The target was an NAD(P)-binding domain-containing protein from the fungal order Boletales, and the sequence used may cover only one domain of it. Its site combined a loop, a short helix and a strand with part of a second helix nearby. The binder was a nanobody.

Target sequence: MHVLICGATGFVGKHVLLDALVDNRITKITVVARRPPSLEGSDMTHDKAVIIRKMNIIIRDDLGHWDYENDTEMVEALKDCAACIWSIGGRADDFPDPDTYERVSYTYTISAANFLCKIAQNQSHEGRHGREAQPFRFCYCSGKWADRHGKAGGGWWTWEAKTRNMKGRVEVALLSIASSAPDKFTALIFRPGGIVAGKSVKALSGITSTMAHAGLKMMPAMVIYVERVSRVLVDSSVGIRVEWQREGDGGEKKNTWESEEIMTWAVGLGV

Starting nanobody: QVQLQESGGGLVQPGGSLRLSCAASGTSRIILLMGWYRQAPGKERELVASIFFFDEADYAESVEGRFTISRDNVKNTLYLQMNSLKPEDTAMYYCRDVFNDSWGQGTQVTVSS

Modelled complex:
Amino acid sequence: MHVLICGATGFVGKHVLLDALVDNRITKITVVARRPPSLEGSDMTHDKAVIIRKMNIIIRDDLGHWDYENDTEMVEALKDCAACIWSIGGRADDFPDPDTYERVSYTYTISAANFLCKIAQNQSHEGRHGREAQPFRFCYCSGKWADRHGKAGGGWWTWEAKTRNMKGRVEVALLSIASSAPDKFTALIFRPGGIVAGKSVKALSGITSTMAHAGLKMMPAMVIYVERVSRVLVDSSVGIRVEWQREGDGGEKKNTWESEEIMTWAVGLGV
Amino acid sequence: QVQLQESGGGLVQPGGSLRLSCAASGTSRIILLMGWYRQAPGKERELVASIFFFDEADYAESVEGRFTISRDNVKNTLYLQMNSLKPEDTAMYYCRDVFNDSWGQGTQVTVSS
Repeated sequence: MHVLICGATGFVGKHVLLDALVDNRITKITVVARRPPSLEGSDMTHDKAVIIRKMNIIIRDDLGHWDYENDTEMVEALKDCAACIWSIGGRADDFPDPDTYERVSYTYTISAANFLCKIAQNQSHEGRHGREAQPFRFCYCSGKWADRHGKAGGGWWTWEAKTRNMKGRVEVALLSIASSAPDKFTALIFRPGGIVAGKSVKALSGITSTMAHAGLKMMPAMVIYVERVSRVLVDSSVGIRVEWQREGDGGEKKNTWESEEIMTWAVGLGV
Repeated sequence: QVQLQESGGGLVQPGGSLRLSCAASGTSRIILLMGWYRQAPGKERELVASIFFFDEADYAESVEGRFTISRDNVKNTLYLQMNSLKPEDTAMYYCRDVFNDSWGQGTQVTVSS
């Protein structure tokens, strides 16, 4: 299976890349980034030369303009791609200004999703992957309390309002694209809580050490290990599960996983 | 489809230095593993040095400490800095895209007094 990874230089994305590299179900990985991803400090147990052979790294200076009509190299590279794992974006406070945050978090994501929807629509006479009718899977790393109505910060509860509203806008836009091509393209939305590295809170030192300790003591389900988020994102990219398409749900397929559901999924994978 | 073109070879005295370059064209994709190989008259082609796209390099024992491999991923260009050259380093030097088994045409390095 061929998977696209965007955000491989970021905290979540680098774990996604390493997990995808060692997953035998994934035979080809395309990375699209502004800079090559780092493999330094990785705990790979296999020969690096063998593992990285499934990688294809494409550099683009601007990820906000995915051009299906004119970027023939990208179209050729992705014509057999079955899924995308998207972890570009993040917290509003991580960006120098609101315009950059909007461009990276919304514009990049939606431009890519529209492009990949066109890729998915042109992949076969039946427009499907493999033997079964499986749509292209856009696996989006969102966040806990993403606000699809844009109302975060409108009351006495203002925590992370810009981030929550942005993640919600992206979720709505992705679901709209999926609705326009329901047999060809689907969005799978994951809402992790505070993401930490392994058995350490070192990854949260950039937020605040005090907030991380309070979250772990008061609401343990408010944080999740990056290793768990990564494994679930990779596993979700491999294929649509029967339980996501359960009959009797009013015709609505499950497309959104909350942090607790991500944790349960990861534990079931032995993570 | 990837085309590799070596340059920078020449005639140099023992103890001298040369810098080889290899330009990759025909793609905007990063070449994952690139290498320099050499072939002396009457000998088999041998690995001199190789480098991954994340700058992890490996060297033949005969050149370690004297040669330095490097690359520019943006330009898709491979380099070999050759110092303290010896007559034994005289060979045709080839650039290779290792995983795709693509070779350049070579550049001659001659070390003689």

The structures and outcomes here all came from computer modelling, and none was confirmed by experiment. Residues are numbered sequentially along each chain, so the nanobody's numbers follow no antibody scheme.

In the starting model, CDR1 lay along the target's strand, M55 to R60, and reached its helical E73. CDR2 met the target's loop at P37 and L39 and the helix carrying K48 and I52, which CDR3 also touched. Every mutation was in the nanobody, made on the best design so far and compared with it.

## Round 1: S28->V

S28 in CDR1 hydrogen-bonded to the target's R60 and E73, and its backbone also bonded to E73. With S28->V, predicted binding was weaker, and the mutation was dropped.

The variant could not be placed reliably on the target. Valine has no hydroxyl, so the likely cost was the loss of side-chain hydrogen bonds to these charged residues.

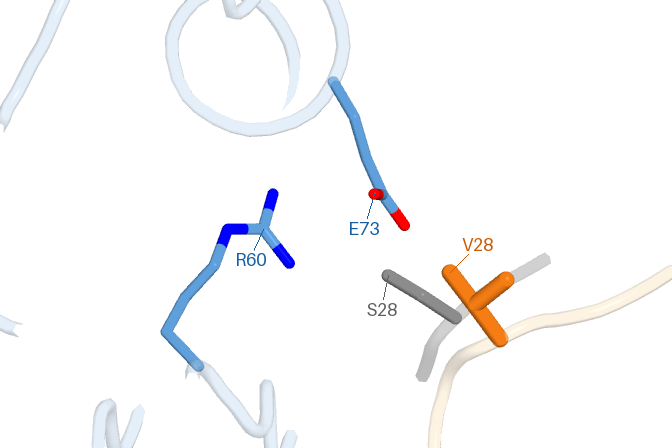
S28->V beside the target's R60 and E73, with the old side chain in gray, the new one in orange and target residues in blue. Dashes in these pictures mark polar contacts in a single prediction; the text goes by what most predictions agree on, which may be fewer bonds.

## Round 2: R29->Y

R29->Y replaced a CDR1 arginine that rested against the target's N56. The predicted effect was negative, and arginine stayed.

The model gave no trustworthy arrangement of the complex. A rigid ring may have suited the edge of the strand less well than a flexible, charged side chain.

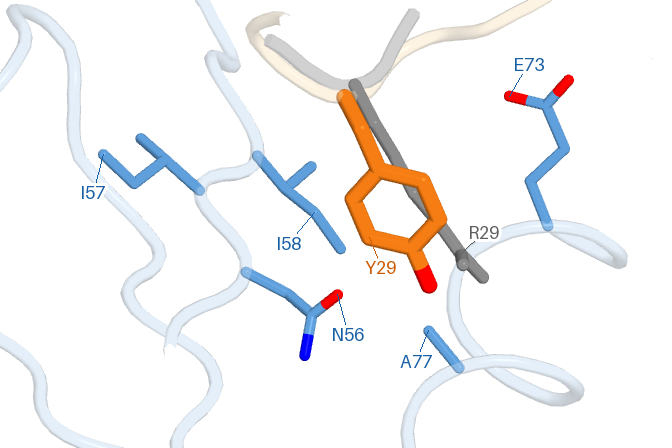
R29->Y with the target's N56, I57, I58, E73 and A77.

## Round 3: S28->R, F53->M, E56->Y

This round combined S28->R, at the serine bonded to the target's R60 and E73, with F53->M and E56->Y in CDR2. F53 had lain against the target's P37, L39, M55 and I57, while E56 formed a salt bridge with its K48. Predicted binding was much weaker, and the set was discarded.

No dependable pose emerged. The variant gave up a hydroxyl, an aromatic ring and an ion pair at once, and any of these losses could have mattered.

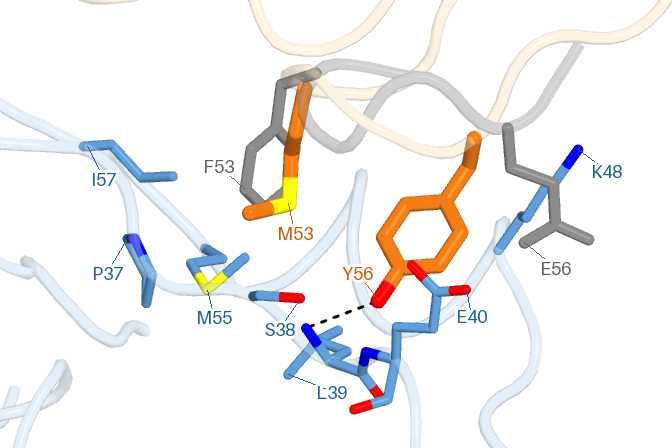
F53->M and E56->Y among the target's P37, S38, L39, E40, K48, M55 and I57.

## Round 4: S28->K

S28->K put a long, positive side chain in place of the serine that linked the target's R60 and E73. It weakened predicted binding, so the starting design remained the best so far.

The variant's placement was uncertain. Lysine could in principle pair with E73, but it would also bring positive charge near R60. Together with valine and arginine, it suggested that this position needed a short hydrogen-bonding group.

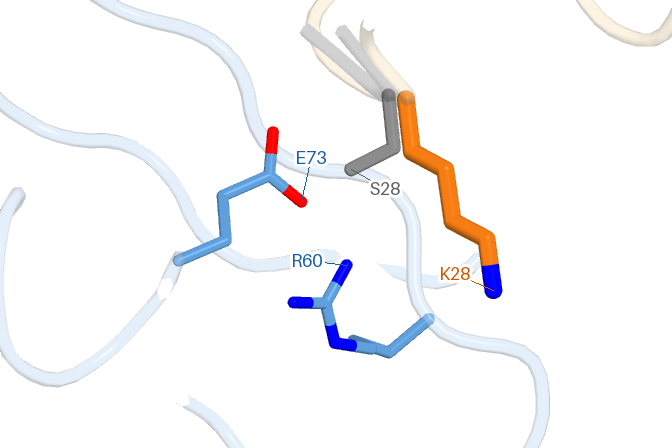
S28->K next to the target's R60 and E73.

## Round 5: S28->T, I30->V, F54->L

S28->T, I30->V and F54->L were made together. S28 had bonded to the target's R60 and E73. I30 had touched the target's P36, I57 and I59 and shared a backbone hydrogen bond with I57, while F54 touched its L39 and K48. Predicted binding was stronger, and all three were carried forward.

T28 kept the serine's bonds, leaned against R60 and added a backbone-to-backbone hydrogen bond with the target's I59. V30 kept the bond to I57 and the contacts with I57 and I59, while L54 retained L39. The nanobody's F52 gained contact with the target's K48 and I51, and F53 with I51, although R29 and L32 lost some contact with the strand.

Threonine keeps the hydroxyl and, like valine, favors an extended backbone, so closer pairing with the target's strand was a plausible explanation. None of the three was tested alone, so the credit stayed with the set.

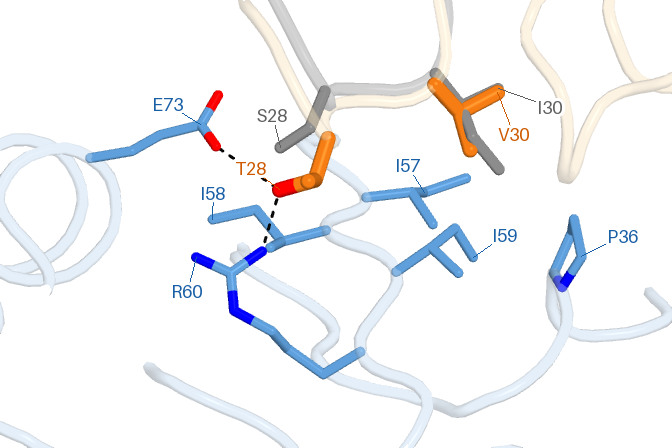
S28->T and I30->V with the target's P36, I57, I58, I59, R60 and E73.

## Round 6: F99->E

F99 in CDR3 lay against the target's I52, and F99->E exchanged its ring for an acid. The predicted effect was positive, giving a new best design so far.

E99 only grazed I52 and made no salt bridge. Elsewhere, the nanobody's R29 regained the target's N56, and L32 picked up its I51 and I57. Removing the ring may have let CDR1 settle closer, since the glutamate's own contacts did not explain the gain.

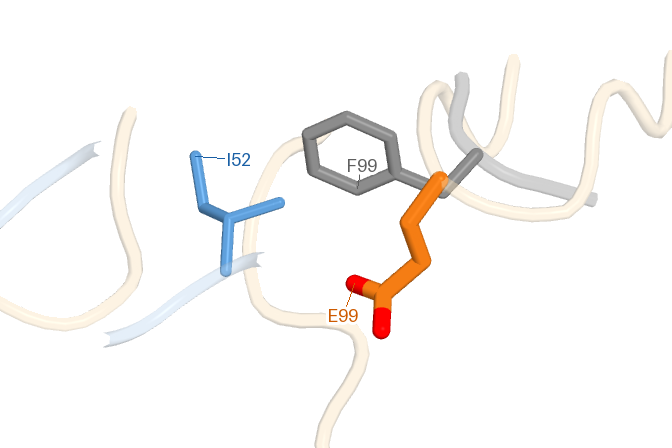
F99->E beside the target's I52.

## Round 7: L32->K, D55->G, E56->D

L32->K changed a CDR1 leucine touching the target's I51, M55 and I57. It came with D55->G, at a CDR2 position with no lasting target contact, and E56->D, which shortened the acid paired with the target's K48. Predicted binding was essentially unchanged, and the set was not kept.

K32 hydrogen-bonded to the target's N56 and to the backbone of its I52 and M55, and lay against I52. G55 made no steady contact, and D56 touched K48 without a salt bridge. The nanobody's R29, F52 and F53 lost contact with the target's N56, M44 and P36, respectively. The new polar bonds and these losses may have offset one another.

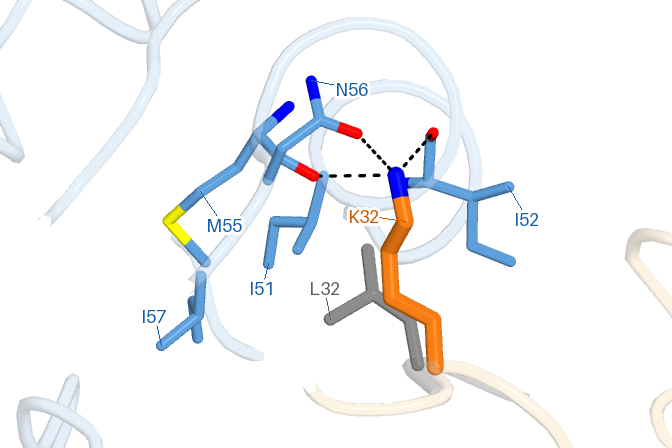
L32->K with the target's I51, I52, M55, N56 and I57.

## Round 8: R29->Y, L32->V, F52->V

R29->Y returned, now with L32->V and F52->V. R29 had touched the target's N56, L32 its I51, M55 and I57, and F52 its M44, K48, I51 and I52. The predicted effect was strongly negative, and none was retained.

The model could not settle on a binding pose. Tyrosine at 29 had already been unfavorable alone, and the two short valines may also have left the target's hydrophobic surface poorly covered.

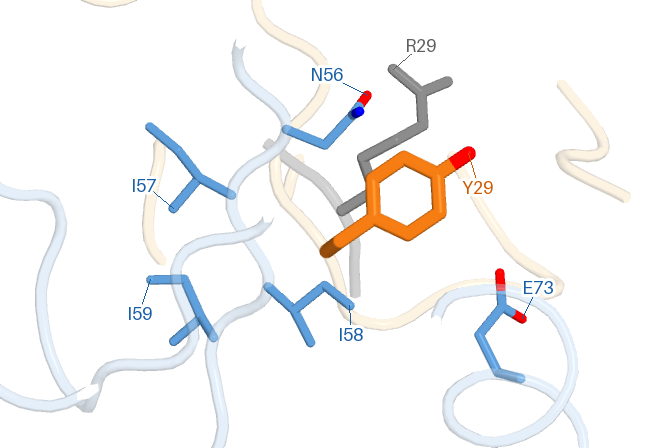
R29->Y near the target's N56, I57, I58, I59 and E73.

## Round 9: E56->D

E56->D was tried alone, shortening the side chain that formed a salt bridge with the target's K48. It made no appreciable difference to predicted binding, and glutamate stayed.

D56 kept the salt bridge, while the nanobody's F52 lost the target's M44. The flexible lysine could apparently reach either acid here.

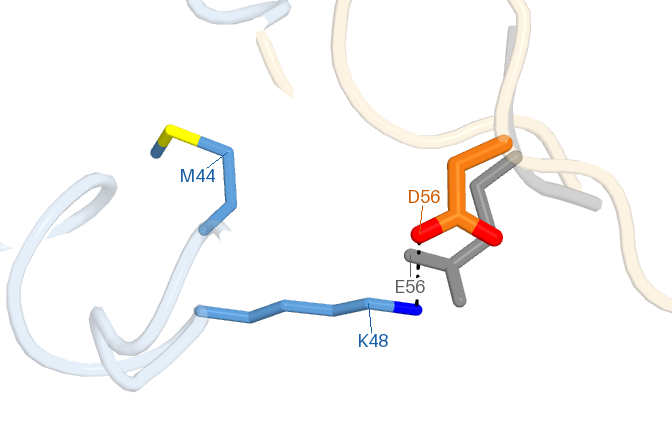
E56->D with the target's M44 and K48.

## Round 10: R29->D, L32->R, F52->I

R29->D reversed the charge beside the target's N56. L32->R replaced the leucine on the target's I51, M55 and I57, and F52->I the ring on its M44, K48, I51 and I52. Predicted binding became far weaker, and the round 6 design remained the best so far.

No reliable complex was obtained. Positive charge at 32 was an incomplete explanation, since lysine had been accommodated there. Arginine's bulk, an acid near the target's E73 or the missing ring could each have contributed.

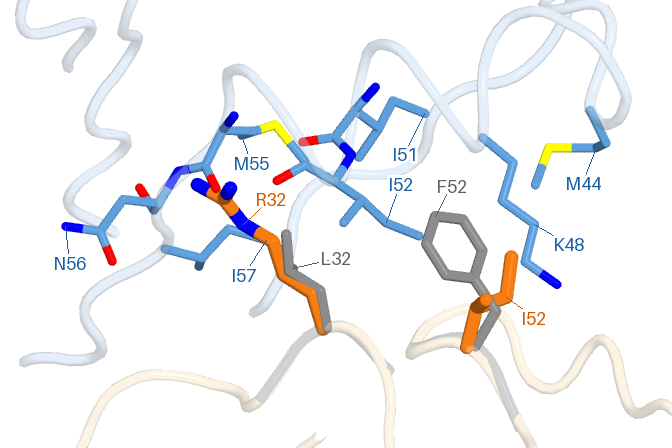
L32->R and F52->I, with the variant laid onto the earlier design's pose, among the target's M44, K48, I51, I52, M55, N56 and I57.

## Round 11: D55->G

D55->G was made alone, at the CDR2 aspartate that had no persistent contact with the target. Predicted binding was stronger, and the mutation was carried forward.

G55 also stayed clear of the target. The nanobody's L32 gained the target's I52, while F52 and L54 lost its M44, changes that did not clearly explain the result. Glycine may have eased the CDR2 turn. If so, the accompanying mutations in round 7 probably masked that benefit.

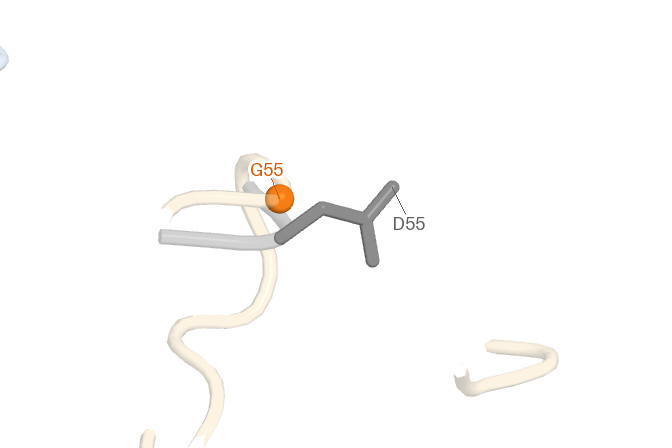
D55->G, with no target residue close enough to be drawn.

## Round 12: R29->L

By now R29 only brushed the target's N56, I57, I58 and E73. R29->L had a negative predicted effect and was dropped.

L29 did rest against the target's I58, but this hydrophobic contact was evidently not enough. Every replacement tried here had removed a positive charge, so a loose attraction to the target's E73 was one possible role for the arginine.

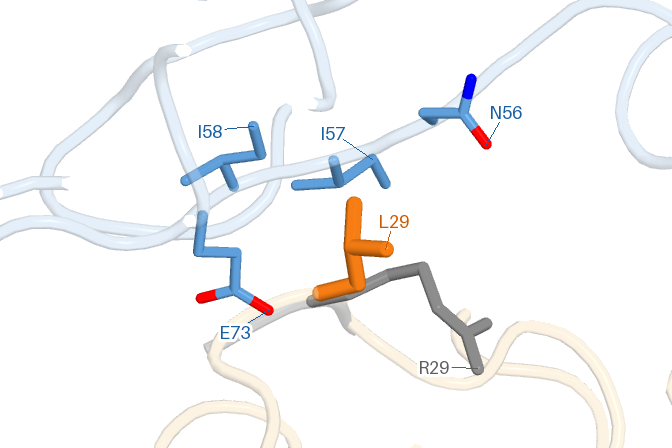
R29->L beside the target's N56, I57, I58 and E73.

## Round 13: F52->K, E56->D, D58->Q

F52->K, E56->D and D58->Q all fell in CDR2. F52 had covered the target's K48, I51 and I52, E56 had paired with K48, and D58 had lightly touched that lysine. The combination left predicted binding much weaker and was set aside.

The pose was too uncertain to read contacts from. Because E56->D had been neutral alone, suspicion fell on the other two. Adding a lysine and removing an acid near K48 would be expected to disfavor binding, as would uncovering the isoleucines.

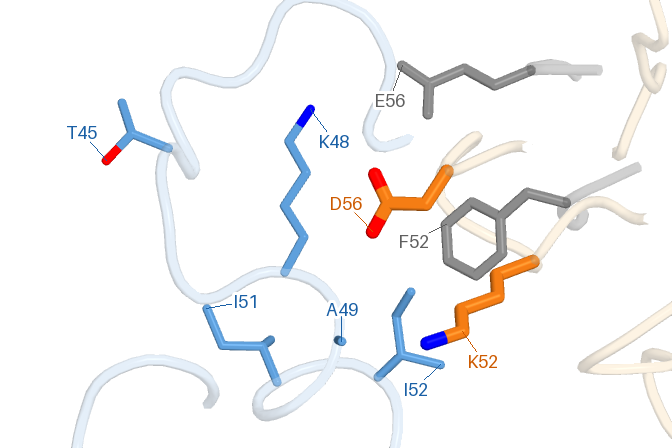
F52->K and E56->D with the target's T45, K48, A49, I51 and I52.

## Round 14: D101->G

D101->G removed a CDR3 side chain with no steady contact to the target. The predicted effect was negligible, and aspartate was retained.

G101 made no steady contact either, consistent with a position outside the interface. The gain from D55->G thus did not extend to every such aspartate.

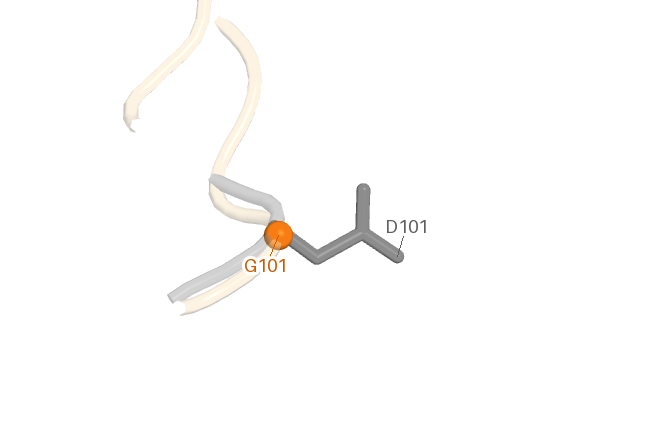
D101->G, with no target residue near enough to appear.

## Round 15: T28->V, F52->Y, L54->I

This round joined T28->V, F52->Y and L54->I. T28 had bonded to the target's R60 and E73 and to the backbone of its I59. F52 had covered the target's K48, I51 and I52, and L54 had touched its L39. Predicted binding was far weaker, and the mutations were not kept.

V28 touched the target's I58 and E73 but made none of threonine's hydrogen bonds, and neighboring T27 lost its bond to E73. Y52 retained K48 and I52 but lost I51, while the nanobody's I54 only skimmed the target's P37. New contacts from R29 to the target's N56 and from F53 to its L39 did not compensate. Valine is nearly threonine's shape, so the missing hydroxyl was a likely contributor, as in round 1, though it was not isolated here.

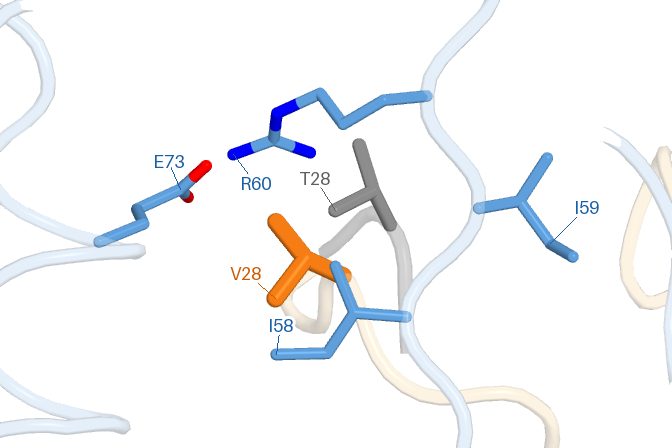
T28->V with the target's I58, I59, R60 and E73.

## The final design and what the predictions favored

The best design overall came from round 11 and carried S28->T, I30->V, F54->L, D55->G and F99->E. Its predicted binding was far stronger than that of the starting nanobody, with moderate confidence in the modelled interface.

Final nanobody: QVQLQESGGGLVQPGGSLRLSCAASGTTRVILLMGWYRQAPGKERELVASIFFLGEADYAESVEGRFTISRDNVKNTLYLQMNSLKPEDTAMYYCRDVENDSWGQGTQVTVSS

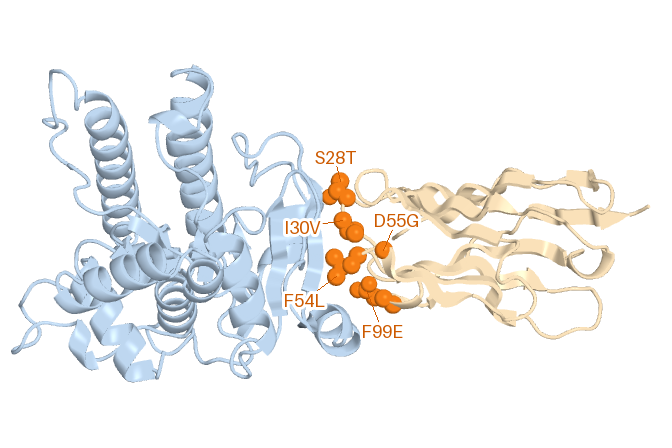
The whole final complex, with the target in pale blue, the nanobody in pale orange and the side chains that differ from the start as orange spheres.

The predictions favored a CDR1 paired with the target's strand, through backbone bonds from T28 to I59 and from V30 to I57. Position 28 needed a small hydroxyl side chain between the target's R60 and E73, with T27 also bonding to E73. Valine and long basic residues at 28 were unfavorable. Arginine at 29 did better than tyrosine or leucine despite its light contacts.

Beside the strand, the predictions favored hydrophobic cover. The nanobody's L32 met the target's I52 and I57, F52 met its K48, I51 and I52, F53 met its P36, M55 and I57, and L54 met its L39. Framework N73 also touched the target's P36. Every variant that replaced F52 or F53 had much weaker predicted binding, although always alongside other mutations, while lysine at 32 was tolerated in one combination.

Either acid at nanobody position 56 could pair with the target's K48, and added positive charge nearby looked best avoided. At the margins, the predictions favored glycine at 55 and glutamate over phenylalanine at 99, neither of which made a substantial contact of its own.